Designing a minibinder against endoribonuclease YbeY

The target is endoribonuclease YbeY from a Chloroflexota bacterium.

Target sequence: MTPVVVQISRWGPAALASGVDLERLRRTLQTGARLTEVRQDALTVLTLTSDDHVREYNRRYRGIDEPTDVLAFASQERPKDQRFQAPPGTEHWLGDIVISLQRARAQARAAGHPVEEELRMLAVHGFLHLLGYDHANDADERRMTALTQRILEAG

Starting binder sequence: SKKFGIPENITDEDLDKMSDEELEELFGRVFMAIVSGEEDEKDIEEIFDLWYRLFNIFGIKVVNVR

Predicted structure:
């Protein structure tokens, strides 16, 4: 079994990422890919960035001028009448997960757990959205929550 | 980024003037820069800003996560 490639990038002041175990975060998403049976050569990009960057993308793409903790950009949900051909090398790309590290740190402090644990939770949440899971109702939310916990426990 | 052949300081007006073929080439070069992990921190911010600006042009949609 070929593991999913997870590329983790940091964007913003380097001090924001201090004390974050990026390899643990990569392994968590690889476990998520295994448990959800995504295709073997799939790729996702995880970007850790600032509130300002996430706010800008939230405004640009959702029309909401507020920060949020995580955004997902699903490459597989493109318009049916595509203007563009898939650029070379992007056919395996599931999409991007973008996390505000500042928001994650604040949420971890409020919850009383390490920021690494908060980041793992947010990353898995975004990853499941790239795969088409949602929480539009209570049943779907419970299913996503249960799957998230399985992934976090296994990886 | 000269390592991946990406022009510096590309504006939205510059993108509007590019052909579909030029945009496809640019998208591929930016993608390779991101997945390589090889860009300097000083170049990363410009590369990622360009990357997400290209998402809008290419119709890549944000998925509602929260």

All structures and binding effects here are computational predictions, with no experimental measurements behind them.

The first design introduces Glu45Lys and Phe55Leu, which together are predicted to leave binding about the same as in the parent, the best design so far. Both lie in the binder's third helix. Lys45 still rests against target Trp11 but gives up a hydrogen bond to target His53. Leu55 keeps the aromatic neighbours, target Phe73 and Trp93, and loses touch with target Asp96. Neither substitution is kept.

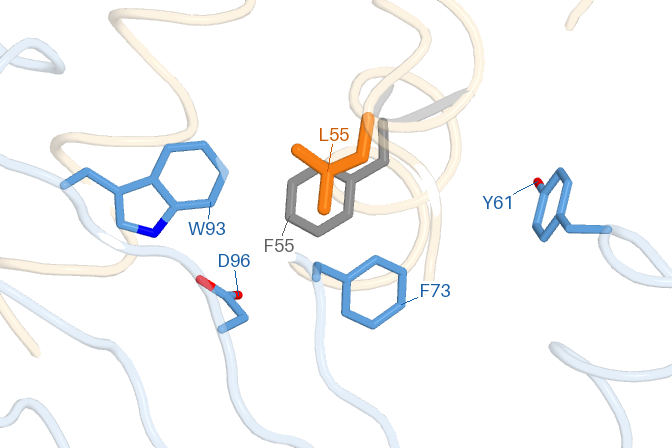
Phe55Leu near target Phe73, Trp93 and Asp96, with the old side chain gray, the new one orange and target residues blue. Each close-up shows one of several predicted models, with close polar atoms joined by dashes; only those that persist from model to model count as bonds in the text.

With Tyr52Ile and Phe55Ala, predicted affinity falls below the parent's. Binder Tyr52, also in the third helix, packs against target Trp11, Tyr57, Phe73, Asp96 and Val98 and hydrogen-bonds to target Thr47 and Asp96. Isoleucine makes neither bond and contacts only target Tyr57, Tyr61 and Phe73, while Ala55 has no lasting contact. Shrinking both residues probably leaves this surface underfilled.

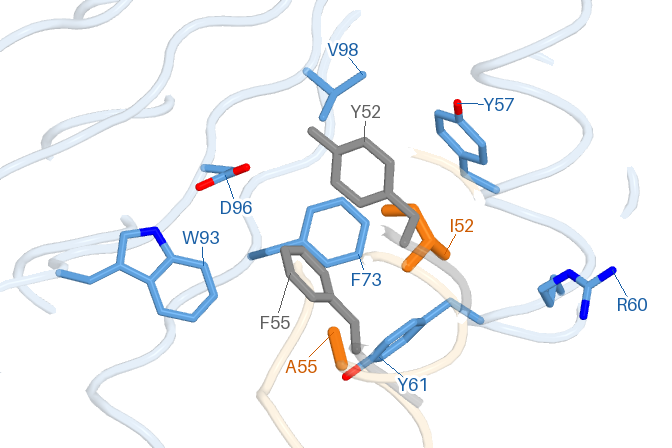
Tyr52Ile and Phe55Ala with target Tyr57, Phe73, Trp93 and Asp96.

The Phe55Trp and Ile60Phe variant is expected to associate less readily than the parent. Trp55 keeps target Phe73 and Trp93 and reaches target Ala74 and Ser75. In the binder's C-terminal loop, Phe60 loses the isoleucine's contacts with target Phe73 and Trp93 and lies against target Ser75 and Arg78. The two enlarged side chains may compete for space.

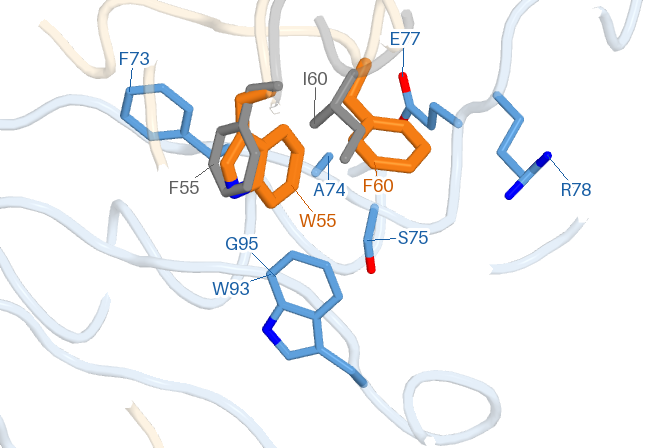
Phe55Trp and Ile60Phe with target Phe73, Ser75, Arg78 and Trp93.

A binder carrying Gly59Val and Val63Trp is predicted to underperform the parent by a wide margin. In the parent's loop, Gly59 only grazes the target, while Val63 pairs its backbone with target Ala72 and packs against target Ala74 and His129. The variant cannot be placed reliably, so its contacts offer no explanation.

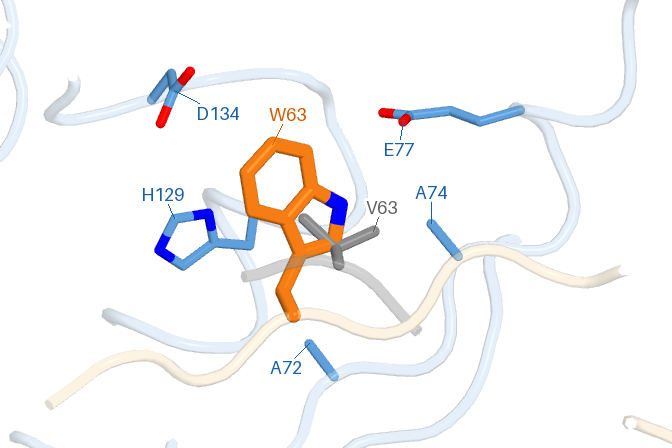
Val63Trp with target Ala72, Ala74 and His129.

Introduced together, Phe55Leu and Val65Ala improve predicted binding. Leu55 again sits against target Phe73 and Trp93. Near the binder's C-terminus, Ala65 gives up valine's contacts with target His125, but its backbone now hydrogen-bonds to target Val70, His129 and His135. Binder Lys61 also gains a salt bridge to target Glu77. A smaller side chain may let the tail settle closer, although neither substitution is tested alone. Both are carried forward in the new parent.

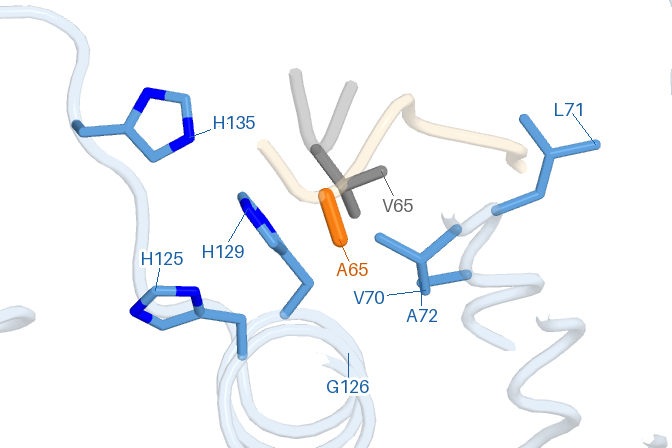
Val65Ala with target Val70, His125, His129 and His135.

For Lys61Pro and Val62Met, computed affinity stays near the parent's. Pro61 retains the loop's backbone hydrogen bond with target Ala74 but cannot form the salt bridge to target Glu77. Met62 keeps valine's contacts with target Tyr57, Leu71 and Phe73 and adds target Tyr61 and Arg62. Gains and losses may cancel, and the parent stands.

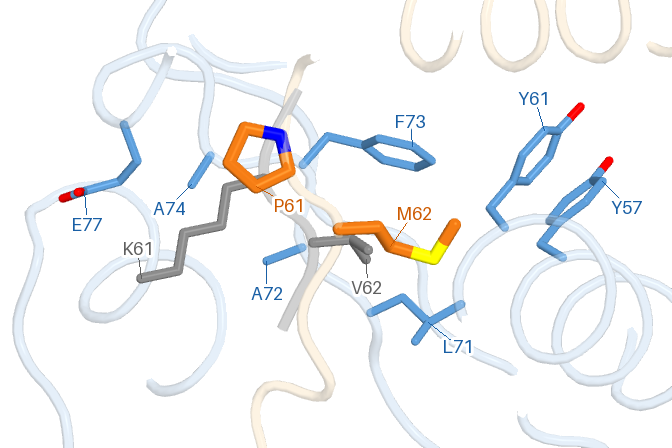
Lys61Pro and Val62Met with target Tyr57, Leu71, Phe73 and Glu77.

The Val63Leu and Ala65His variant is predicted to associate about as readily as the parent. Leu63 preserves the backbone pairing with target Ala72 and the packing against target His129. His65 hydrogen-bonds to target Asp69 and touches target His125, but loses alanine's backbone bonds to target Val70 and His129. The tail seems to accommodate either arrangement, and the pair is not adopted.

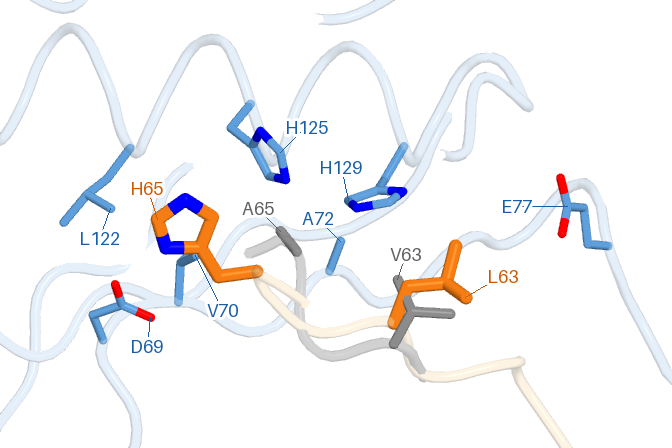
Val63Leu and Ala65His with target Asp69, Ala72, His125 and His129.

Carrying Glu39Ile and Asn56Pro, the binder outperforms the parent in predicted binding. Position 39, in the loop before the third helix, has no persistent target contact with either side chain. Pro56, late in that helix, leans on target Tyr61 just as asparagine does. Binder Val63 gains target Ala74, while binder Lys61 loses its bonds to target Ala74 and Glu77. These contacts do not explain the improvement. This design becomes the parent, with both substitutions.

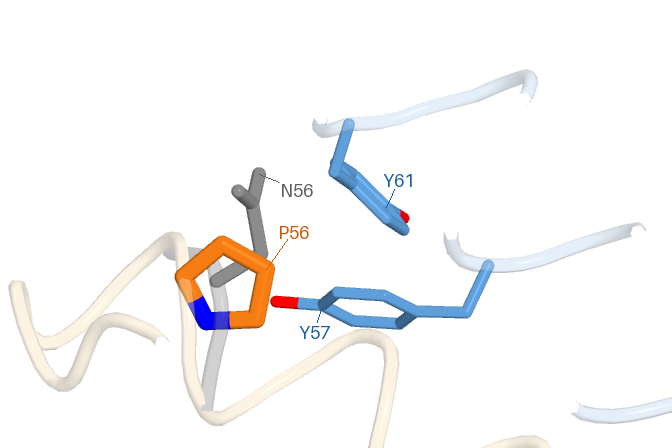
Asn56Pro with target Tyr57 and Tyr61.

Introducing Tyr52Phe and Val62Met has little effect on modelled binding. Without the hydroxyl, Phe52 loses the hydrogen bonds to target Thr47 and Asp96, yet its ring still meets target Trp11, Phe73 and Val98. Met62 touches the same residues as valine. The ring at position 52 thus appears to matter more than its hydroxyl. The parent is retained.

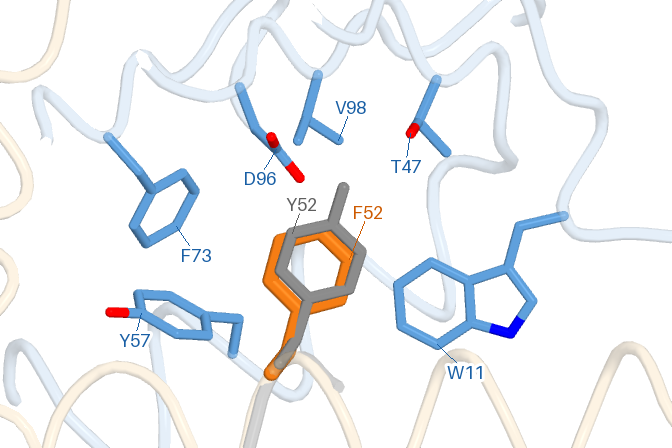
Tyr52Phe with target Trp11, Thr47, Phe73, Asp96 and Val98.

With Asp49Ser and Pro56Leu, predicted affinity is essentially unchanged. Binder position 49, in the third helix, only brushes target Trp11 before and after, and Leu56 takes over proline's contact with target Tyr61. Both positions seem permissive, and neither substitution is kept.

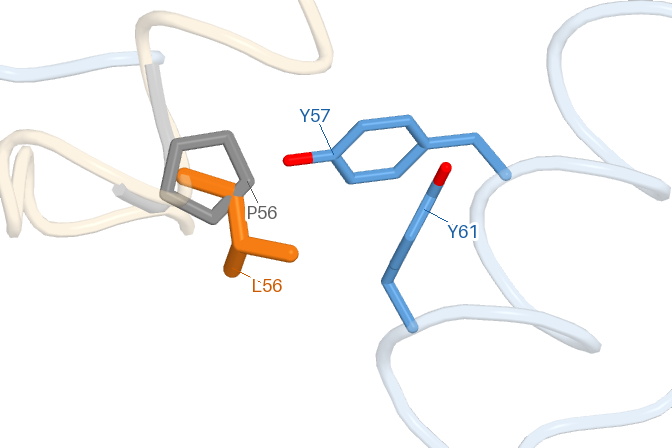
Pro56Leu with target Tyr57 and Tyr61.

The Pro56Asn and Val63Ile variant is expected to associate much as the parent does, and does not replace it. The restored Asn56 contacts target Tyr61, and binder Lys61 recovers its bonds to target Ala74 and Glu77. Ile63 keeps the backbone pairing with target Ala72 but no longer packs against it or target Ala74. Proline at position 56 therefore looks dispensable, at least alongside Ile63.

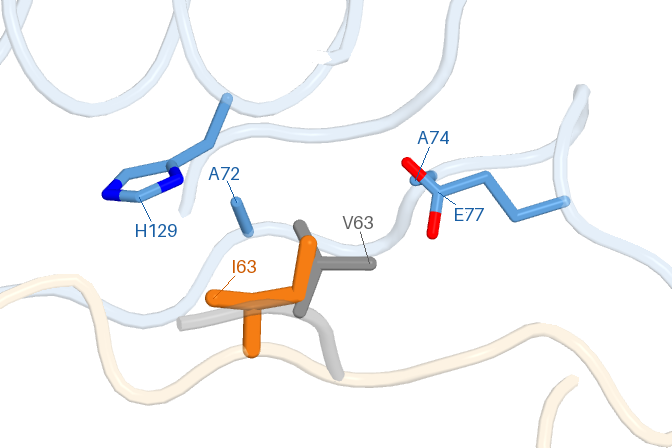
Val63Ile with target Ala72, Ala74 and His129.

A binder with Glu46Leu and Tyr52Ile falls far short of the parent in predicted binding. Position 46, in the third helix, stays clear of the target. Ile52 loses all of tyrosine's partners and lies instead against target Glu56, Tyr57, Arg60 and Tyr61. Binder Phe48 picks up neighbours in that same region, suggesting that the helix shifts. Both Ile52 designs fare poorly, so an aromatic ring probably helps hold the helix in place.

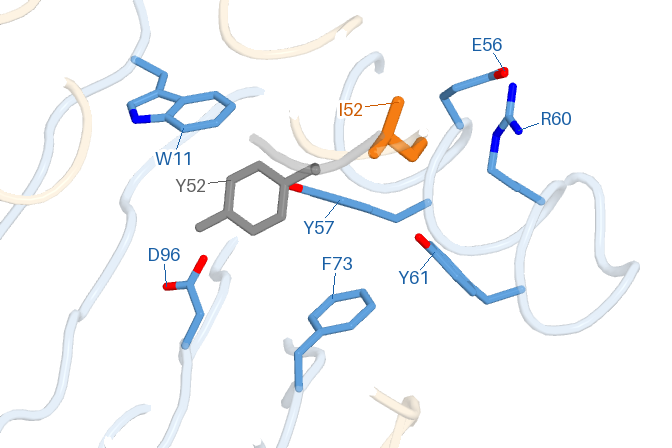
Tyr52Ile with target Trp11, Tyr57, Arg60, Phe73 and Asp96.

Together, Phe31Ser and Gly59Ile sharply impair predicted binding. Phe31, in the binder's second helix, covers target Leu43, Gly89, Thr90 and Trp93, whereas the small, polar serine only skims target Pro88. Ile59 gains contacts with target Phe73, Ala74 and Ser75. Lost hydrophobic packing, a distorted loop or both could be responsible.

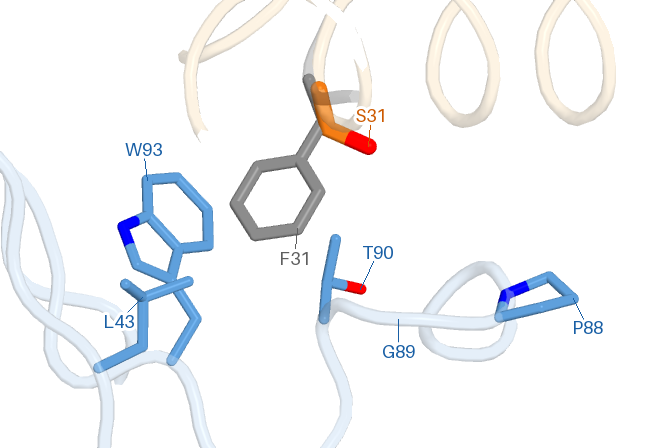
Phe31Ser with target Leu43, Pro88, Thr90 and Trp93.

For Ile34Ser and Ile60Phe, computed affinity is greatly diminished. In the second helix, Ser34 makes only glancing contact where isoleucine packs against target Val45. Phe60 gains target Pro87 but loses target Phe73, as it does in the earlier Phe60 design. The ring may fit this spot poorly, though the loss of Ile34 could matter as much.

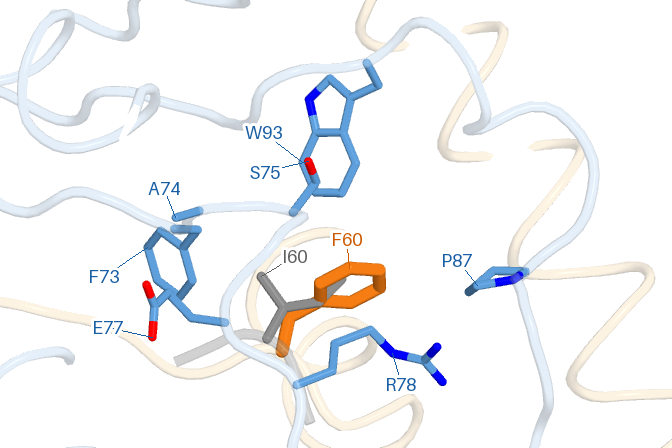
Ile60Phe with target Phe73, Arg78, Pro87 and Trp93.

The Glu24Gln and Phe48Tyr variant is predicted to associate about as well as the parent. Gln24, in the second helix, stays against target Phe84 but drops a hydrogen bond to the backbone of target Gln85. Tyr48 keeps the ring's packing against target Ser9, Trp11 and Thr47 and adds a hydrogen bond to that serine. Preserved packing probably explains the tolerance, and the parent stays.

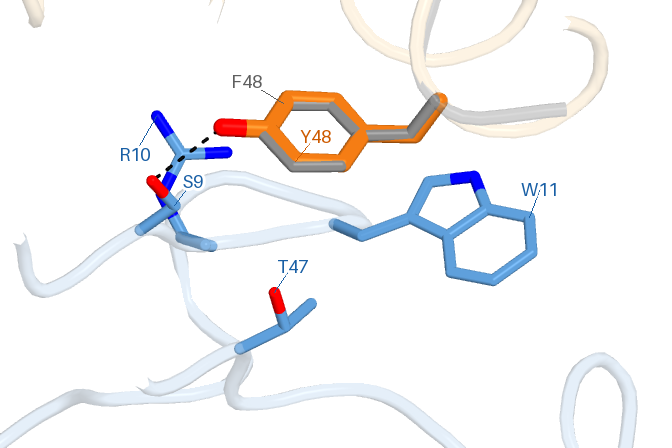
Phe48Tyr with target Ser9, Trp11 and Thr47.

With Phe31Thr and Gly59Asp, the binder greatly underperforms the parent in predicted binding. Thr31 retains only target Thr90 from phenylalanine's patch, and Asp59 touches target Pro79. Every design replacing Gly59 does very badly, perhaps because the loop leaving the third helix needs backbone angles that suit glycine. Each also carries another substitution, however, so the cause remains uncertain.

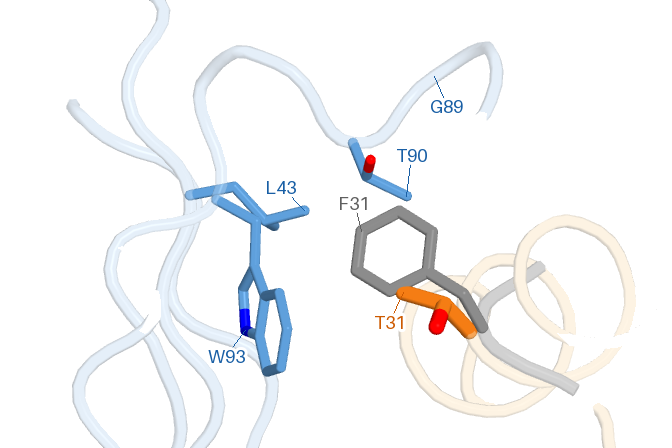
Phe31Thr with target Leu43, Gly89, Thr90 and Trp93.

The best design overall carries Glu39Ile, Phe55Leu, Asn56Pro and Val65Ala. It is predicted to bind far better than the starting binder, and its interface is modelled with confidence.

Final binder sequence: SKKFGIPENITDEDLDKMSDEELEELFGRVFMAIVSGEIDEKDIEEIFDLWYRLLPIFGIKVVNAR

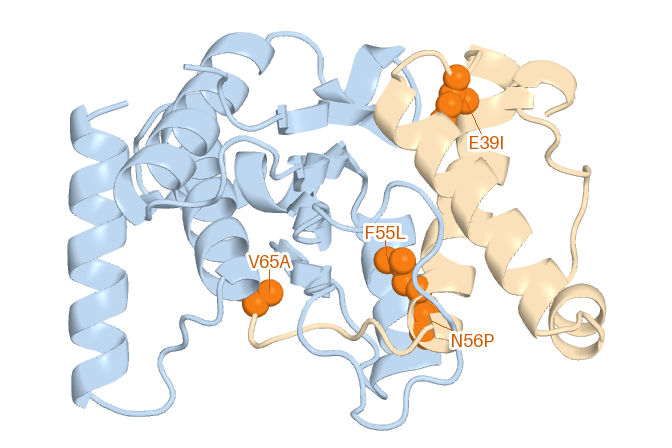
The final complex, with the target pale blue, the binder pale orange and side chains that differ from the start as orange spheres.

Against this target, the predictions favor broad hydrophobic packing from two helices, extended by a tail that pairs its backbone with target Ala72. They favor aromatic residues at binder position 52, against target Trp11, Phe73 and Val98, at 48, against target Trp11, and at 31, against target Leu43 and Trp93. Binder Ile34 covers target Val45, while leucine or phenylalanine at 55 and isoleucine at 60 suit target Phe73 and Trp93. Binder Phe27 and Trp51 also meet target Trp93, but remain untested.

In the tail, the predictions favor glycine at 59, valine or methionine at 62 and a branched aliphatic residue at 63, with alanine a good option at 65. Positions 49, 56 and 61 look more forgiving. With the caution that every substitution comes in a pair, they argue against small polar residues at 31 or 34, isoleucine at 52, alanine or tryptophan at 55, replacing Gly59, phenylalanine at 60 and tryptophan at 63.